Substitutions in a helical minibinder against an ASCH domain-containing protein

The target was an ASCH domain-containing protein, or possibly a single domain of it, with this sequence: MKTHELKIKPQYFWDVICDIKTFEARKNDRNFEVGDIITLREFENGKFTGKSINVEIVYILNDEEYCKEGYVVLGFKLRLDLGGAL

The starting design was a minibinder of 92 residues: SKERKLMLRRLREMLKIFKKIALLAQKLPPHLQKFVYDIGHDVFFENYYSGDMEAVVEMLRKVIKKTEDPKIREKFKEILKEAKKEAKKQKQ

Predicted complex (target, then binder):
């Protein structure tokens, strides 16, 4: 199990918190694997807000017919048990 | 621990209500969507460890006051009723 840290814009951050947005399209530059944790850090206007939330990768769409070269779609679920940063 | 399990249970109940609020808010004008977002964001992080549903109740009262569409307003009132029921359970 690896932990990855990724930036996320405030609107998408809220949608993830509300369990509406359960996916992220990202460059496949971190060897993402099912079971890995992503710490999504809220980032606005060149600065981290200090807020974050943890999600667990439960699915990876890595298909050249549907994804741009070098990109994957990461499906995830909230890991509230791992906490969130104030 | 017992305290951690209670925290997570309250937090999950809060997020169930937030999801309903967020989905309904998608039908609001953009400036009111932002208002709901700004309040909800603060309430979630300020109450992450407490899971205090009274904070969500107060948020809903503010959202209802600003909601002009009567059909949407009534749906927010239904969510408020649900949040109040959960808040009452927390006091027992």
């Amino acid at each position: 199990m690896k932990t990855h840290e990724l930036k996320i814009k405030p609107q998408y951050f809220w949608d993830v918190i509300c369990d509406i947005k359960t996916f992220e399209a990202r460059k496949n530059d971190r060897n993402f694997e099912v079971g890995d944790i992503i710490t999504l850090r809220e980032f606005e206007n060149g600065k981290f807000t200090g807020k974050s939330i943890n999600v667990e990768i439960v699915y990876i769409l890595n298909d050249e017919e549907y994804c741009k070269e070098g990109y994957v779609v990461l499906g995830f679920k909230l890991r509230l048990d791992l906490g969130g940063a104030l | 621990s017992k305290e951690r399990k209670l925290m997570l249970r309250r937090l999950r109940e809060m997020l169930k209500i937030f999801k309903k609020i967020a989905l309904l808010a998608q039908k609001l004008p953009p400036h009111l969507q932002k208002f709901v977002y700004d309040i909800g964001h603060d309430v979630f992080f300020e109450n992450y460890y407490s899971g205090d549903m009274e904070a969500v109740v107060e948020m809903l009262r503010k959202v209802i006051k600003k909601t002009e569409d009567p059909k949407i307003r009534e749906k927010f009132k239904e969510i408020l009723k649900e949040a109040k029921k959960e808040a009452k359970k927390q006091k027992q």

The site on the target included the helix and loop from Pro10 to Ile20, strand residues Glu42 and Lys51 to Ile53, and the C-terminal stretch from Leu78 to Leu86. The binder met it with two helices and a loop. All structures were computed, and every verdict on binding came from a prediction about the interface, with nothing measured. Each variant was built on and compared with the best design so far, called the reference.

The first variant put tyrosine in place of Ala22, which rested against the target's Cys18 from the binder's first helix. This was predicted to diminish binding. The tyrosine reached target Trp14 and Ile20 as well and hydrogen-bonded to Asp15, but binder Tyr37 left target Pro10, and binder Phe45 left target Ile17. The bulky ring may have unseated the second helix.

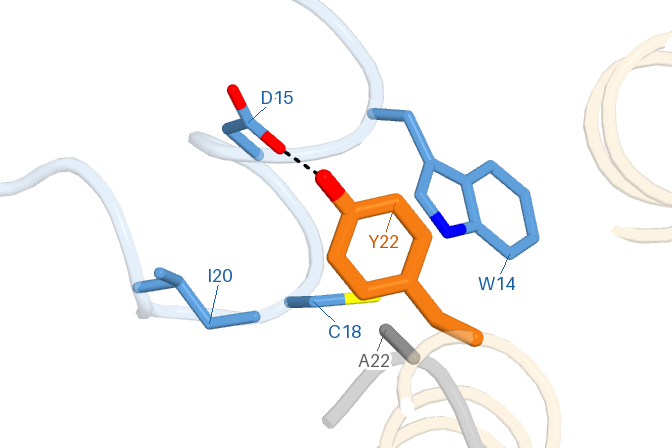
Tyrosine in place of Ala22 near target Trp14, Asp15, Cys18 and Ile20, with the old side chain gray, the new one orange and target residues blue. Dashes in these pictures mark polar contacts in a single prediction; the discussion ignores those that don't recur across predictions.

Arginine in place of Lys19 was paired with valine in place of Phe45. The lysine had formed a salt bridge with target Asp19, while the phenylalanine lay among target Phe13, Ile17, Lys51 and Leu86. The pair was expected to reduce affinity sharply. Arginine kept the bridge and added a hydrogen bond to the Asp19 backbone, whereas valine reached only Lys51. Lost hydrophobic packing seemed the likelier cause, although neither substitution was tested alone.

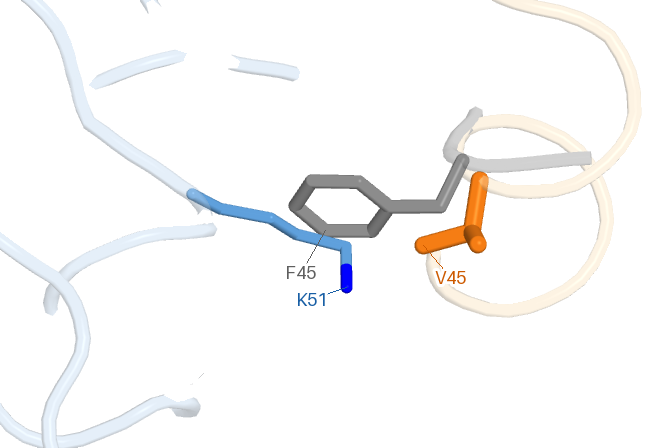
Valine in place of Phe45 beside target Lys51, with the old binder overlaid on the new pose.

Another variant combined tyrosine in place of Leu15, which touched target Leu80, with arginine in place of Lys19, the partner of target Asp19. The predicted effect was strongly negative. Both new side chains bonded to Asp19, and the tyrosine also met target Leu78 and Leu80, but binder Leu11 lost its hold on Leu80. Crowding was plausible, though the arginine, shared with the previous variant, could also have contributed.

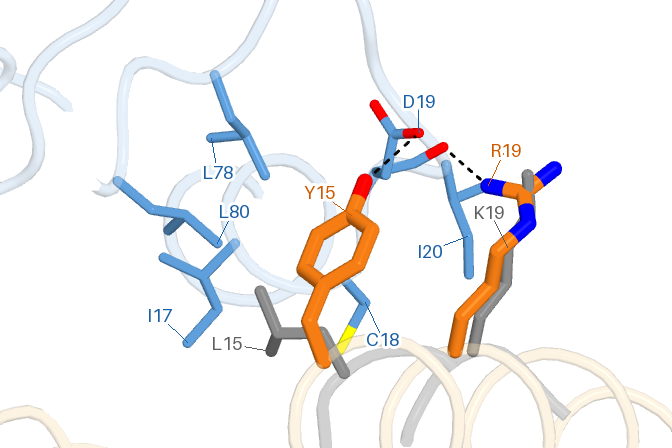
Tyrosine in place of Leu15 and arginine in place of Lys19, with target Ile17 to Ile20, Leu78 and Leu80.

Serine in place of Phe45 changed the second-helix residue that contacted target Phe13, Ile17, Lys51 and Leu86. It was predicted to be deleterious. Serine only grazed Lys51, and binder Tyr48 lost its hydrogen bond to the backbone of target Leu80. Binder Phe44 and Tyr48 picked up Leu86, apparently without making up for the missing ring.

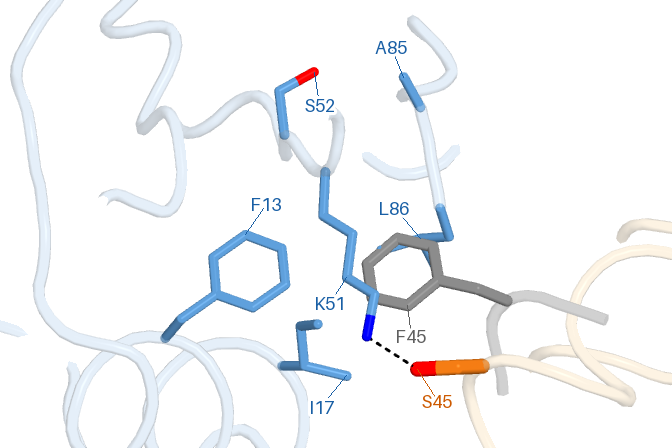
Serine in place of Phe45, with target Phe13, Ile17, Lys51 and Leu86.

Next came phenylalanine in place of Lys19, the residue bridged to target Asp19. The substitution was expected to reduce affinity. The ring lay against target Asp19 and Ile20 but could not pair with a charge, and a nonpolar group beside a carboxylate was probably a poor exchange for the salt bridge.

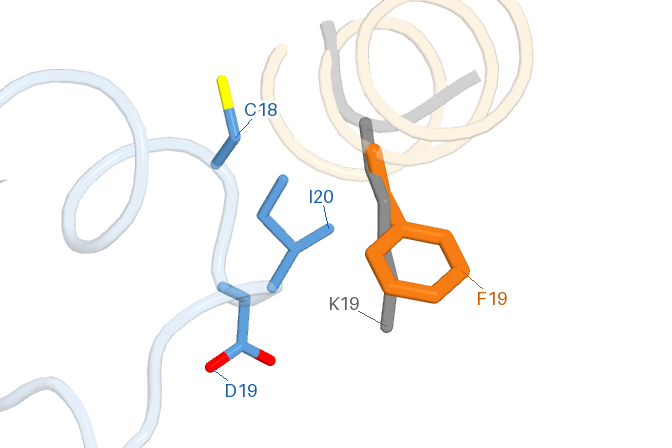
Phenylalanine in place of Lys19, with target Cys18, Asp19 and Ile20.

Methionine was tried in place of Gly40, which made only glancing contact with target Trp14. Its predicted effect was negative. The longer side chain engaged Trp14 no better, and binder Tyr37 lost both its packing and its backbone hydrogen bond at target Pro10. The added volume seemed to disturb a neighbor while offering little itself.

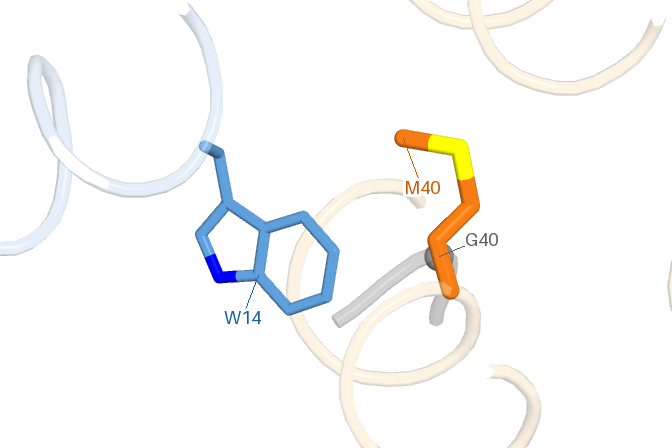
Methionine in place of Gly40, with target Trp14.

Tryptophan in place of Phe18 enlarged a first-helix ring that leaned on target Trp14. The change was predicted to diminish binding. Contact with Trp14 persisted, but binder Tyr37 came away from target Pro10, and binder His41 lost its hydrogen bond to target Glu42. A larger ring here may have displaced the second helix.

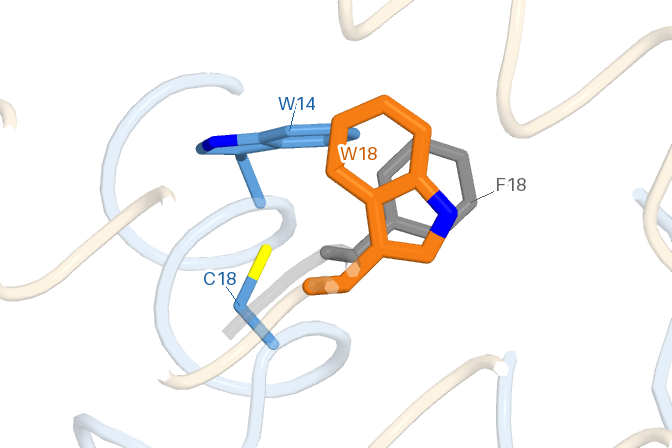
Tryptophan in place of Phe18, with target Trp14 and Cys18.

Leucine in place of Phe45 offered a different hydrophobic side chain to the ring's partners, target Phe13, Ile17, Lys51 and Leu86. It was predicted to be strongly deleterious. Leucine retained only Lys51, and the hydrogen bonds from binder His41 to target Glu42 and from binder Tyr48 to target Leu80 disappeared. This pocket appeared to need the reach and flat face of the ring. The contacts did not clearly explain why leucine fared worse than serine.

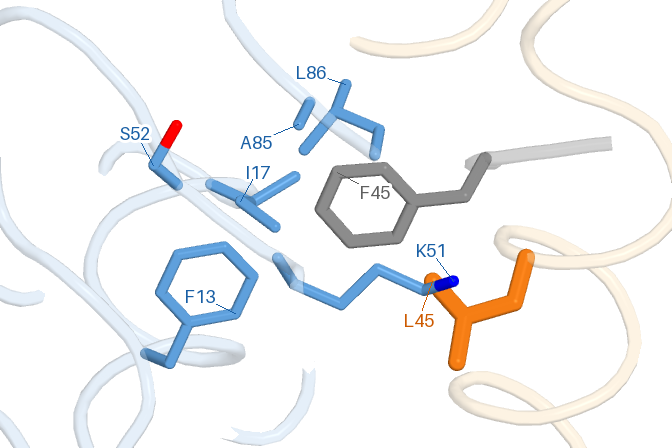
Leucine in place of Phe45, with target Phe13, Ile17, Lys51 and Leu86.

A further variant carried tyrosine in place of Leu11, one of the binder leucines around target Leu80. This was expected to reduce affinity substantially. Tyrosine still touched Leu80, but binder Tyr48 gave up its hydrogen bond to that residue's backbone and gained contact with target Leu86. The larger, more polar side chain may have fitted the cluster poorly.

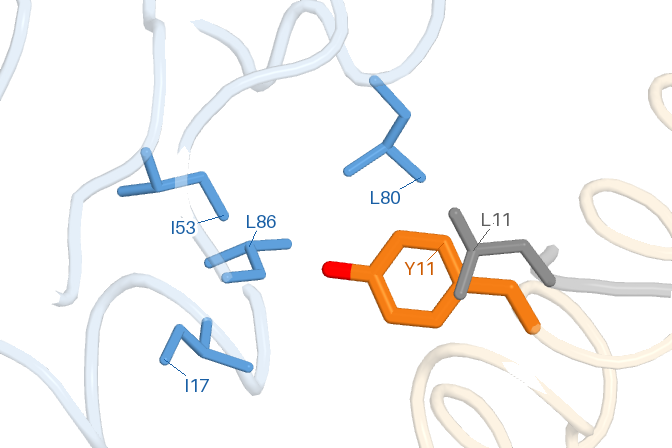
Tyrosine in place of Leu11, with target Ile17, Ile53, Leu80 and Leu86.

Lysine in place of Arg4 came together with phenylalanine in place of Leu15. The arginine had lain along target Asp81 and hydrogen-bonded to its backbone, and the leucine had touched target Leu80. Together they were predicted to diminish binding. Lysine made no lasting contact, while phenylalanine spread over target Ile17, Leu78 and Leu80. Binder Tyr37 and His41 lost hydrogen bonds to target Pro10 and Glu42, respectively. Either substitution could have been responsible.

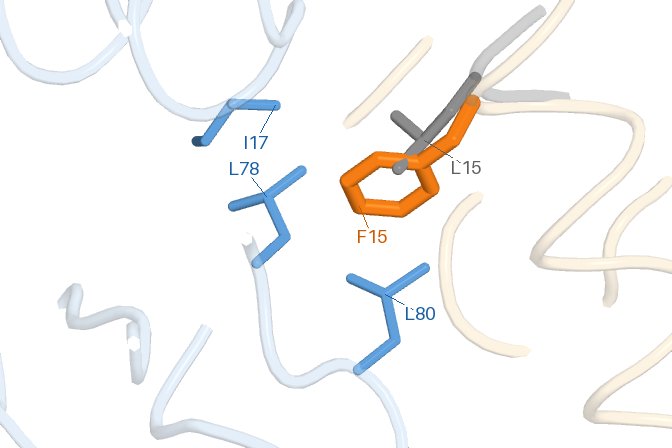
Phenylalanine in place of Leu15, with target Ile17, Leu78 and Leu80.

Proline was then put in place of Leu11, next to target Leu80. The predicted effect was negative. Proline had no stable contact with the target, and binder Arg4 traded its backbone hydrogen bond at target Asp81 for a salt bridge. Lost packing and proline's tendency to distort helices were likely reasons, though neither explained why tyrosine had cost more.

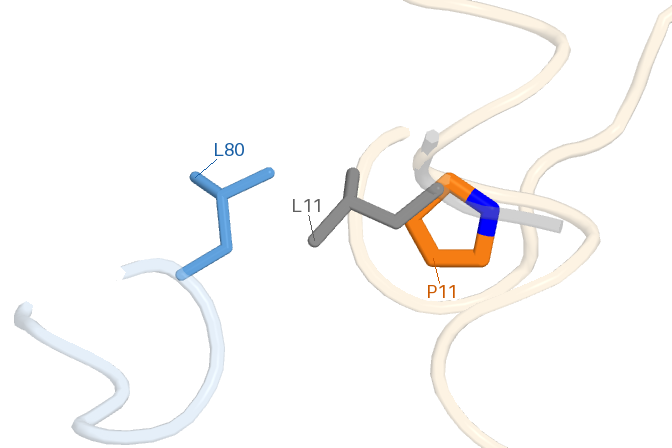
Proline in place of Leu11, with target Leu80.

Leucine in place of Phe18 set a smaller side chain where the ring had met target Trp14. It was expected to enhance affinity, and this variant became the reference. Leucine kept the Trp14 contact, while binder Ala22 also reached Trp14, binder Lys19 met target Ile20, and binder Asp42 formed a salt bridge with target Lys51. Although binder Tyr37 lost its hydrogen bond to target Pro10, less bulk probably let the surfaces settle together.

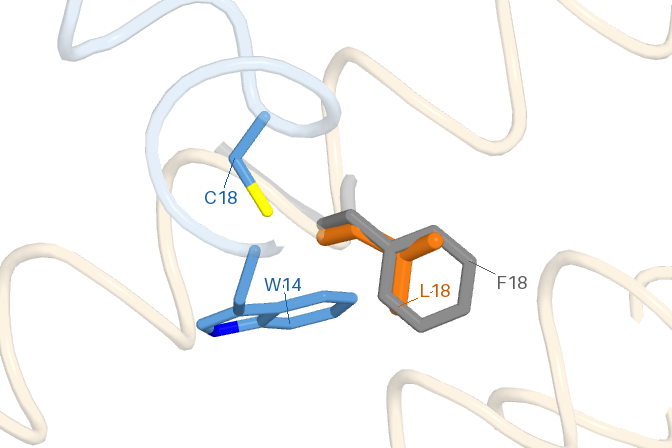
Leucine in place of Phe18, with target Trp14 and Cys18.

On that background, lysine in place of Gln26 was combined with arginine in place of Tyr37. The glutamine had just brushed target Ile20, and the tyrosine now lay against target Gln11 and Trp14. The combination was predicted to boost binding, and both substitutions were carried forward. Lysine packed against Ile20 and formed a salt bridge with target Asp15, while arginine kept the tyrosine's partners. The new charge pair was a plausible reason, but the separate contributions were unresolved.

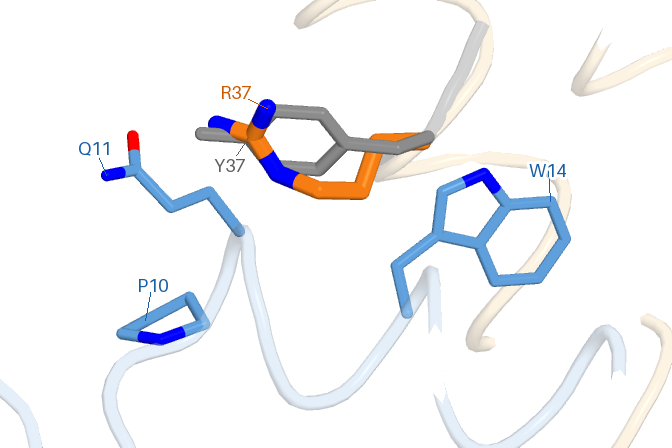
Arginine in place of Tyr37, with target Pro10, Gln11 and Trp14.

Tyrosine in place of Leu18 revisited the position facing target Trp14. Against the updated reference, it was predicted to be deleterious. The ring added target Cys18, but binder Lys19 lost a hydrogen bond to the backbone of target Asp19, and binder Lys26 slipped off target Ile20. As with phenylalanine and tryptophan, an aromatic group seemed too bulky here, and leucine stayed.

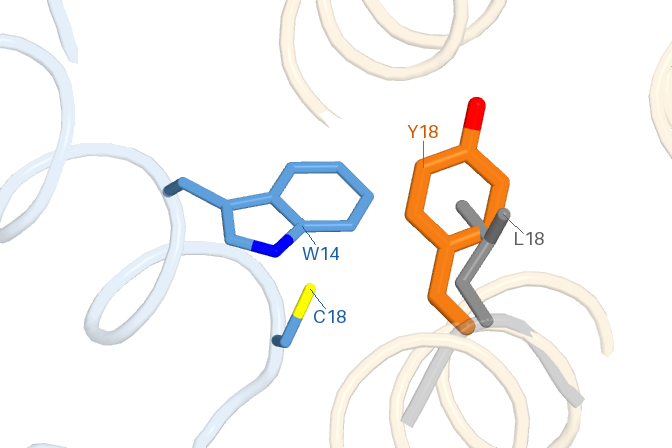
Tyrosine in place of Leu18, with target Trp14 and Cys18.

Tryptophan in place of Arg4 altered the residue that touched target Asp81 and bonded to its backbone. This was predicted to be neutral, so the reference kept arginine. Tryptophan covered Asp81 without the hydrogen bond, suggesting that the bond mattered little or that the broad ring compensated for it.

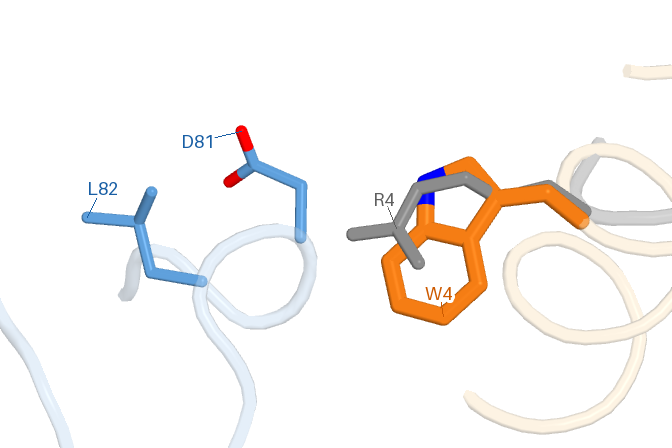
Tryptophan in place of Arg4, with target Asp81 and Leu82.

Another pairing put tyrosine in place of Arg12 and isoleucine in place of Gly40. The old residues had only skimmed target Leu80 and Trp14, respectively. The predicted effect was markedly negative. Tyrosine settled on Leu80, but binder Leu8 and Leu15 lost it, and Leu15 also left target Ile17. Isoleucine scarcely reached target Cys18. The tyrosine may have displaced the leucines, or bulk at position 40 may have interfered, as methionine seemed to.

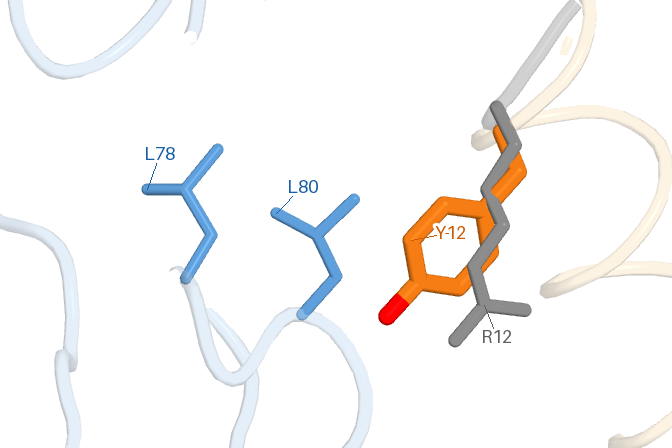
Tyrosine in place of Arg12, with target Leu78 and Leu80.

Lysine was tried in place of His41, which in the current reference touched only target Phe13. The substitution was predicted to be beneficial and was kept. Lysine preserved that contact, added target Trp14 and formed a salt bridge with target Glu42. Its flexible hydrocarbon stem probably suited the aromatic surface while delivering a positive charge to the acid.

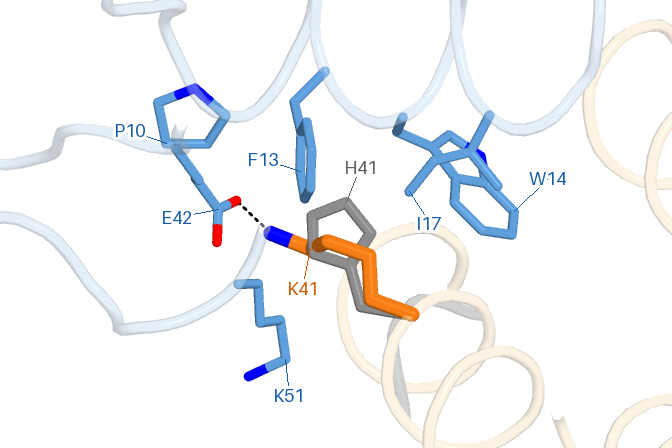
Lysine in place of His41, with target Phe13, Trp14 and Glu42 among the surrounding residues.

The best design overall carried leucine in place of Phe18, lysine in place of Gln26, arginine in place of Tyr37 and lysine in place of His41. Together these were expected to enhance affinity greatly over the starting design, and the interface was modelled with confidence.

Its sequence was: SKERKLMLRRLREMLKILKKIALLAKKLPPHLQKFVRDIGKDVFFENYYSGDMEAVVEMLRKVIKKTEDPKIREKFKEILKEAKKEAKKQKQ

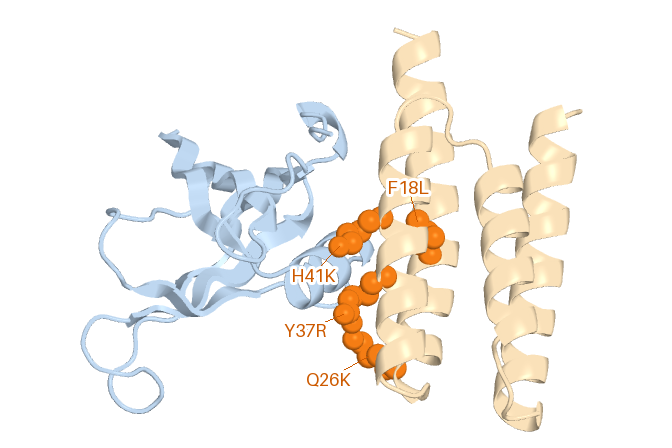
The whole final complex, with the target pale blue, the binder pale orange and the side chains that differ from the start as orange spheres.

For this target, the predictions favored a closely fitted hydrophobic center. Binder Leu8, Leu11 and Leu15 gathered around target Leu80, binder Phe44 covered target Ile17 and Ile53, and binder Phe45 filled the pocket lined by target Phe13, Ile17, Lys51 and Leu86. Binder Tyr48 hydrogen-bonded to the Leu80 backbone, though it was never varied, nor were Leu8 and Phe44. Opposite target Trp14 and Cys18, modest size was preferred, with leucine at binder position 18, alanine at 22 and glycine at 40.

Around that center, the predictions favored lysines facing the target's acids: binder position 41 toward Glu42, 19 toward Asp19, and 26 toward Asp15, the last supported only together with Arg37. Binder position 4 accepted arginine or tryptophan. The changes to avoid, on the same computed evidence, were shrinking Phe45, putting aromatic rings at 11, 18, 19 or 22, placing proline at 11 and enlarging Gly40. Rings at 12 and 15 were also suspect, although they appeared only in paired substitutions.